# Sequence changes in a minibinder against a four-helix bundle protein

The target was a four-helix bundle protein from the FCB group, possibly one domain of a longer chain: MRQNDLLIRTFTFGVNCLKFLRILPNDPEGKLIRFQLGKSATSIGANYEESQTGSSKADFKNKVKIALREARESNFWLRVLEKLDGYDSEEFKALLNESNELKNILATIVNNTKL

The starting binder was a 69-residue minibinder: MTLKEKLKKVVKEFAEEAKEIARDKPIEEASDEEKERLARLYKAIAELMGEELTLEEAKDSFKKMFGLN

In silico complex, binder last:
């Protein structure tokens, strides 16, 4: 596990989602998804970074579980956007793929962290 | 109506309901009936995405989504 790489990767994902979310329209569904995905995407890195400062294995696992939950939610909203019209750019596809990869990486860390 | 059109409609309904509930109070103060309506709409979105959720699972996802306990 390369901790510095994942710190950078989760932070970068959140920033890139915020940049992408600028294009959503200001209708109710666009506002909802902008808010929800913006919150979940940036929370992945926040919780993963917090896991790096914990004093116990249980604290680490708990914070990574929260990051995993945020990655799953980010993936969910990106999959919803994929089903809606107008979201098929290479930028969007990269975010969708990254959300799935981060979800899988974080799930593996949780599974491999035995208490 | 196509699957895509159904999804657009339900996502819009969820967004409008959340907006209306939060118009004059924090979403955290939503009534149990308001929370259940949102959870049912969230469940409907998830089912259109090919996921099966119980209402209880949808309520849990909804609580986390809006910062509720």
């Amino acid at each position: 596990m390369r901790q510095n790489d994942l710190l950078i990767r989760t932070f970068t994902f959140g920033v890139n989602c915020l940049k992408f979310l600028r294009i959503l329209p200001n209708d109710p569904e666009g506002k909802l998804i902008r808010f929800q995905l913006g919150k979940s995407a940036t929370s992945i890195g926040a919780n993963y970074e917090e896991s790096q400062t914990g004093s116990s294995k249980a604290d680490f696992k708990n914070k990574v579980k929260i990051a995993l939950r945020e990655a799953r939610e980010s993936n969910f909203w990106l999959r919803v956007l994929e089903k809606l019209d107008g979201y098929d750019s290479e930028e969007f596809k990269a975010l969708l793929n990254e959300s799935n990869e981060l979800k899988n990486i974080l799930a593996t860390i949780v599974n491999n962290t035995k208490l | 109506m196509t699957l895509k059109e159904k999804l657009k409609k339900v996502v819009k309904e969820f967004a409008e309901e959340a907006k209306e509930i939060a118009r004059d109070k924090p979403i955290e103060e939503a009534s149990d009936e308001e929370k259940e309506r949102l959870a049912r709409l969230y469940k409907a979105i998830a089912e259109l995405m090919g996921e099966e959720l119980t209402l209880e699972e949808a309520k849990d996802s909804f609580k986390k989504m809006f910062g509720l306990n």

The site on the target was mostly helical. Leu32, Ile33, Phe76, Trp77, Val80 and Leu84 supplied its hydrophobic surface, accompanied by acidic residues such as Asp27, Glu29, Glu73 and Asp85 and by the basic Lys39, Arg69, Arg79 and Lys83. Binder helix 1 ran from target Asp85 to Pro28, helix 2 covered target Phe76, and helix 3 reached target Gln36 and Arg69.

All structures here, and every gain, loss or tie, were computed rather than measured. Each variant was built from and compared with the parent sequence, the best design up to that point.

## p.Ala15Leu

The p.Ala15Leu variant ranked lower than the parent sequence. In binder helix 1, Ala15 had nestled against target Pro28, Glu29 and Leu32. With leucine, the complex could not be modelled reliably. A branched side chain may have fitted poorly there, although no dependable contacts were available to show it.

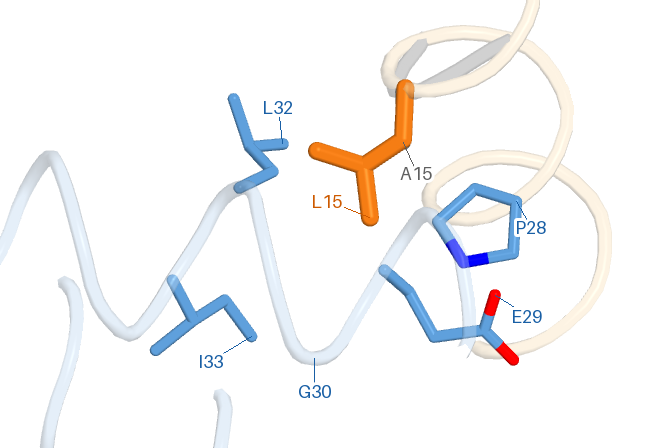
The p.Ala15Leu variant laid onto the parent's pose, with the old side chain gray, the new one orange, and target Pro28, Glu29, Gly30, Leu32 and Ile33 blue. Here and below, any dashes link polar atoms that lie close in one sampled model; some don't hold up in repeat predictions, and the text doesn't count them.

## p.Glu51Leu

The change p.Glu51Leu was predicted to impair binding. Glu51, in a binder loop, had formed a salt bridge with target Arg79, whereas leucine leaned against target Phe76. The new hydrophobic contact apparently did not repay the loss of the charge pair.

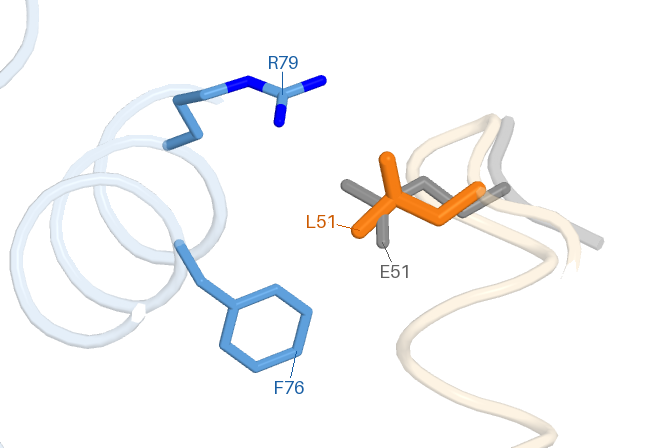
The p.Glu51Leu change beside target Phe76 and Arg79.

## p.Met49Gly

The p.Met49Gly variant was computed to be strongly unfavorable. From binder helix 2, Met49 had lain against target Arg79, Val80 and Lys83, and without it the binder's placement became uncertain. Glycine offers no side chain to bury and tends to destabilize helices, so either effect could have contributed.

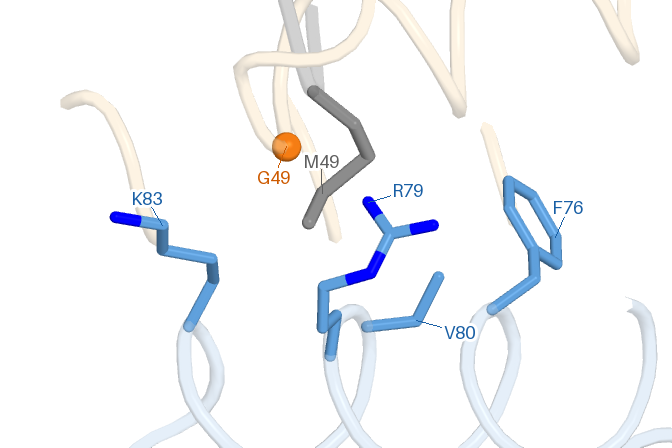
The p.Met49Gly change with target Phe76, Arg79, Val80 and Lys83.

## p.Phe66Arg

With p.Phe66Arg, the ranking stayed about level. Phe66 in binder helix 3 had only grazed target Leu32, Gln36 and Lys39, and arginine brushed Gln36 alone. Such a marginal position probably had little to lose when a charge replaced its ring.

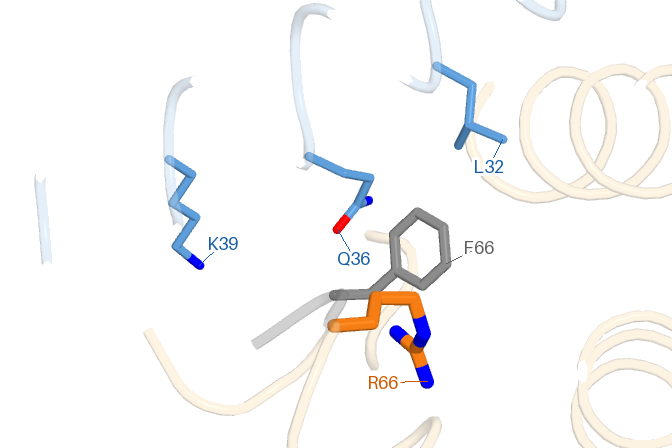
The p.Phe66Arg change near target Leu32, Gln36 and Lys39.

## p.Phe14Met/p.Ala15Phe

The pair p.Phe14Met/p.Ala15Phe was computed to be roughly neutral. At binder position 14, methionine retained the contact with target Leu32 but lost Trp77. At position 15, phenylalanine kept target Pro28 and Leu32 and exchanged Glu29 for Lys31. Other helix 1 contacts shifted too: binder Lys4 gained target Leu84, binder Lys12 moved from target Glu29 to Pro28, and binder Glu16 left that proline.

Position 15 could therefore hold a large residue, at least beside Met14, so size alone was an incomplete explanation for the earlier leucine result.

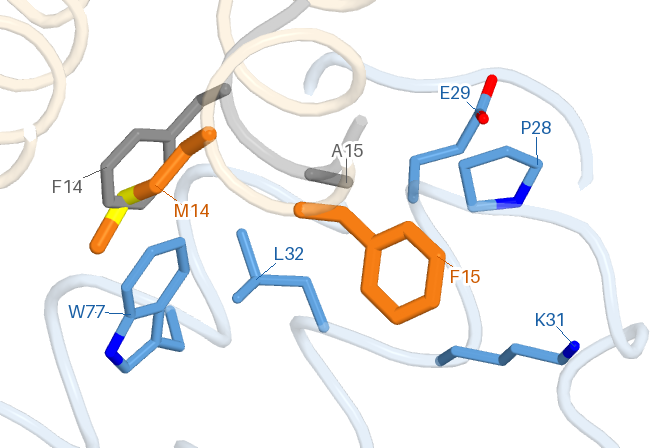
The p.Phe14Met/p.Ala15Phe changes with target Pro28, Glu29, Lys31, Leu32 and Trp77.

## p.Val11Ala/p.Ala46Val

The p.Val11Ala/p.Ala46Val variant ranked far lower. Val11 in binder helix 1 had lightly touched target Glu29, Leu32, Ile33 and Val80, while Ala46 in helix 2 had skimmed target Phe76. No reliable arrangement emerged for the variant, and those faint contacts did not explain so large a drop. Disturbed packing between the binder's own helices was one possibility.

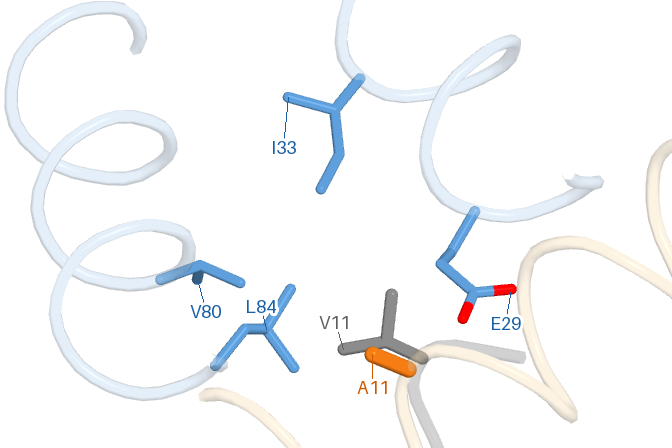
The p.Val11Ala change with target Glu29, Ile33, Val80 and Leu84.

## p.Ala46Leu/p.Met49Tyr

Together, p.Ala46Leu/p.Met49Tyr were predicted to impair binding severely. These binder positions lay one turn apart in helix 2, facing the target stretch from Phe76 to Lys83. Enlarging both may have crowded that surface, but the model gave no trustworthy placement, and neither change was tested alone.

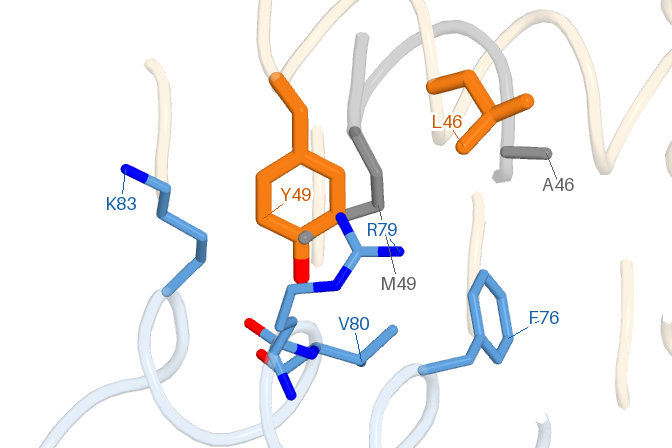
The p.Ala46Leu/p.Met49Tyr changes with target Phe76, Arg79, Val80 and Lys83.

## p.Ile45Val

The p.Ile45Val change left predicted binding essentially unaltered. Both side chains reached from binder helix 2 to target Phe76, suggesting that isoleucine's extra carbon was dispensable.

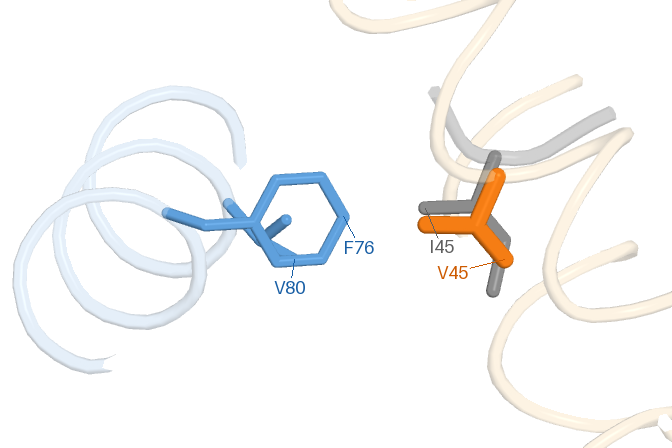
The p.Ile45Val change beside target Phe76 and Val80.

## p.Lys8Leu/p.Ile45Val

The p.Lys8Leu/p.Ile45Val variant ranked alongside the parent sequence, which was still the starting design. In binder helix 1, Leu8 kept lysine's contact with target Leu84 but gave up the salt bridge to Asp85. Binder Lys4 also gained target Leu84, and binder Val45 again met target Phe76. Either the salt bridge mattered little or added nonpolar contact offset its loss.

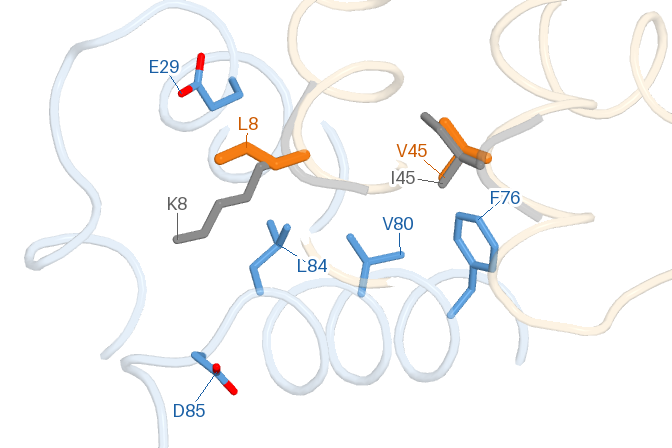
The p.Lys8Leu/p.Ile45Val changes with target Glu29, Phe76, Val80, Leu84 and Asp85.

## p.Met49Leu/p.Leu68Ser

The combination p.Met49Leu/p.Leu68Ser was computed to be favorable and became the parent sequence. Binder Leu49 stayed against target Arg79 and Val80 while trading Lys83 for Phe76, and binder Leu7 lost target Leu84. Position 68, in a binder loop, made no lasting target contact as either residue.

Leucine is helix-friendly and less flexible than methionine, and it plausibly suited the hydrophobic patch at target Phe76 and Val80. A contribution from the serine could not be excluded.

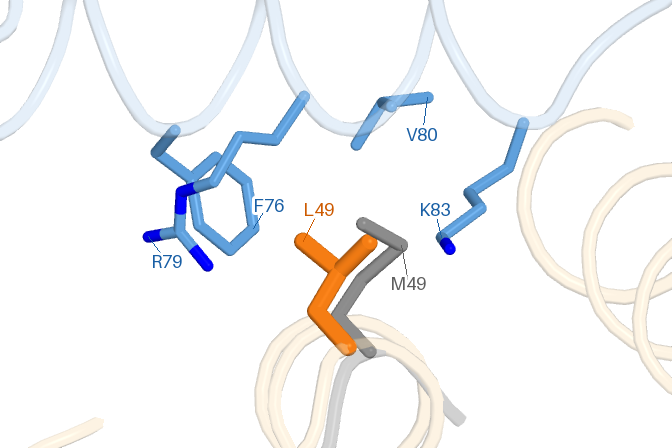
The p.Met49Leu change with target Phe76, Arg79, Val80 and Lys83.

## p.Lys64Asn

The p.Lys64Asn change was predicted to improve binding and was carried forward. Lys64 in binder helix 3 had paired with target Glu70 and Glu73 in the starting design, but in the parent sequence it lay against the similarly charged target Arg69. Asparagine kept that contact, hydrogen-bonded to target Arg69 and Glu73, and made a backbone hydrogen bond with target Lys39. A neutral amide can both donate and accept hydrogen bonds, so it probably suited these mixed charges while relieving repulsion.

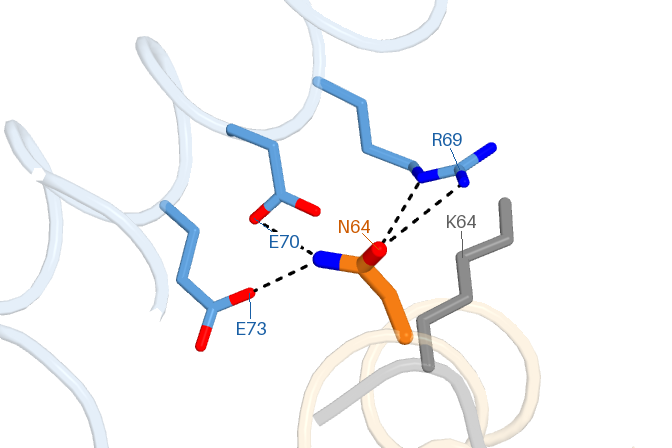
The p.Lys64Asn change with target Arg69, Glu70 and Glu73.

## p.Lys12Arg/p.Phe62Val

The p.Lys12Arg/p.Phe62Val variant ranked far higher and became the parent sequence. In binder helix 1, Lys12 had simply rested against target Glu29. Arginine formed salt bridges with both target Asp27 and Glu29 and also touched Pro28. Contact with target Glu29 passed from binder Ala15 to Val11, binder Lys8 lost target Leu84, and binder Asn64 lost its hydrogen bond to target Glu73.

Arginine's broad guanidinium group can span two carboxylates, a likely reason for the gain. Position 62 in binder helix 3 had no persistent target contact before or after, but valine might have helped indirectly.

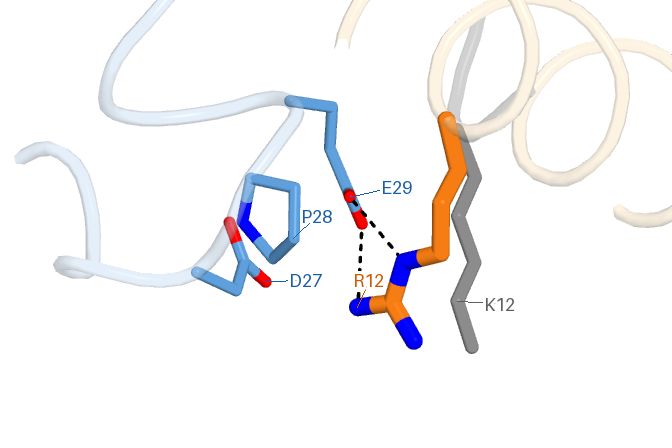
The p.Lys12Arg change with target Asp27, Pro28 and Glu29.

## p.Asp32Glu

The computed effect of p.Asp32Glu was about neutral. This change in binder helix 2 preserved the negative charge, and neither side chain consistently reached the target.

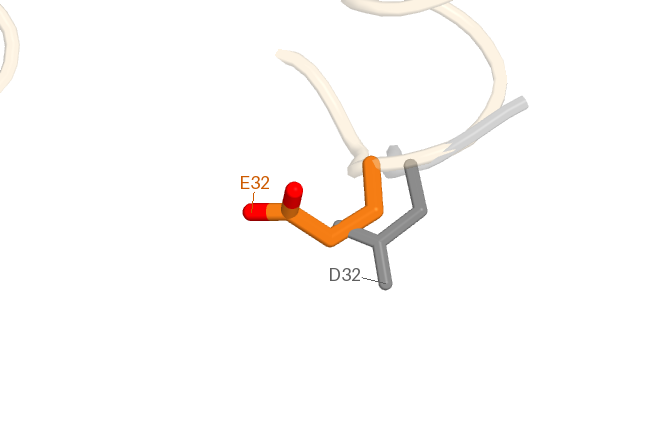
The p.Asp32Glu change, with no target residue near enough to draw.

## p.Arg23Lys/p.Tyr42Phe

The ranking hardly moved with p.Arg23Lys/p.Tyr42Phe. Position 23 in binder helix 1 remained out of regular contact with the target. In helix 2, Phe42 met target Phe76 as tyrosine had, and binder Lys8 regained target Leu84. The tyrosine hydroxyl thus seemed unnecessary for this aromatic contact.

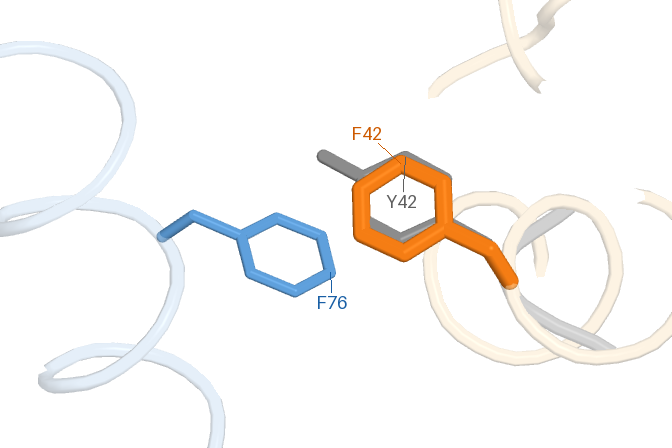
The p.Tyr42Phe change beside target Phe76.

## p.Asp32Glu/p.Lys59Ile

Predicted binding was much the same after p.Asp32Glu/p.Lys59Ile. These positions, in binder helices 2 and 3, had no stable target partners before or after, which probably explained why even removing a charge was tolerated.

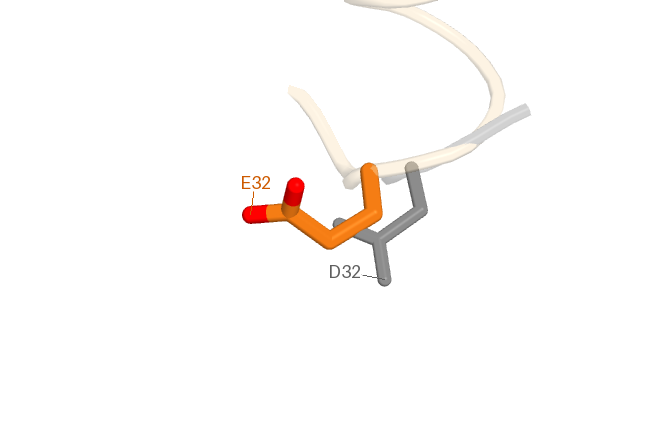
The p.Asp32Glu change, with no target residue within drawing distance.

## p.Ala30Leu/p.Tyr42Phe

The p.Ala30Leu/p.Tyr42Phe variant was computed to be unfavorable and was not retained. Binder Phe42 still met target Phe76, and loop position 30 made no sustained target contact in either form. In helix 3, however, binder Met65 lost target Glu73 and binder Phe66 lost target Gln36. Because phenylalanine had been tolerated in another pairing, an indirect effect of the loop leucine seemed the likelier cause, though it was not isolated.

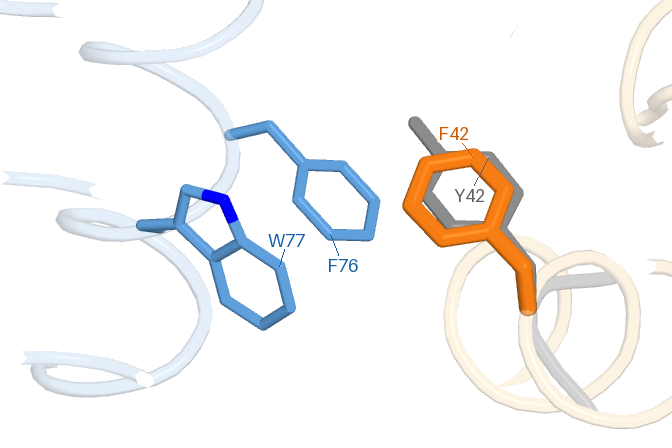
The p.Tyr42Phe change with target Phe76 and Trp77.

## The final design

The best design carried p.Lys12Arg/p.Met49Leu/p.Phe62Val/p.Lys64Asn/p.Leu68Ser, ranked far higher than the start, and had a confidently predicted interface.

Its sequence was: MTLKEKLKKVVREFAEEAKEIARDKPIEEASDEEKERLARLYKAIAELLGEELTLEEAKDSVKNMFGSN

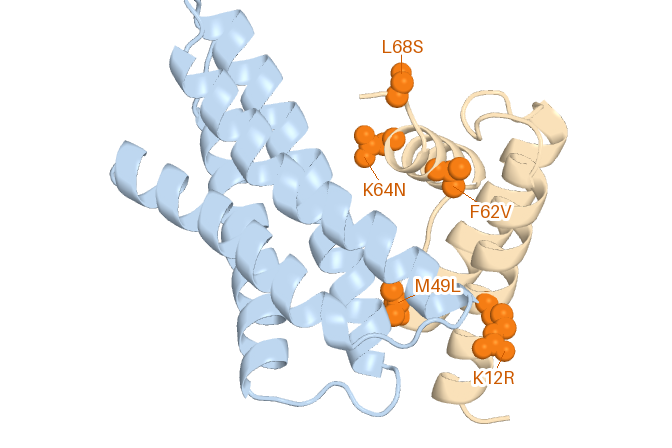
The final complex, with the target pale blue, the binder pale orange, and side chains that differ from the start as orange spheres.

## What the predictions favored

The predictions favored a hydrophobic center with polar edges matched to the target's charges. Binder Phe14 covered target Leu32 and Trp77, while target Phe76 was met by an aromatic ring at binder position 42, isoleucine or valine at 45, and a medium-sized aliphatic residue such as leucine at 49. Binder Leu7 and Met65 extended this surface toward target Leu84 and Trp77, respectively.

At the edges, the preferred binder had arginine at 12 facing target Asp27 and Glu29, glutamate at 51 facing target Arg79, and a neutral amide at 64 beside target Arg69, although that amide's hydrogen bonds did not persist in the final model. Binder Lys4 kept its salt bridge to target Asp85. Support for binder Arg12 and Leu49 came only from paired changes.

The predictions argued against glycine at binder position 49, leucine alone at 15 or 51, and leucine at 30 together with phenylalanine at 42. Both variants that enlarged binder Ala46 ranked far lower, so keeping it small was the cautious reading, even though each also carried a second change.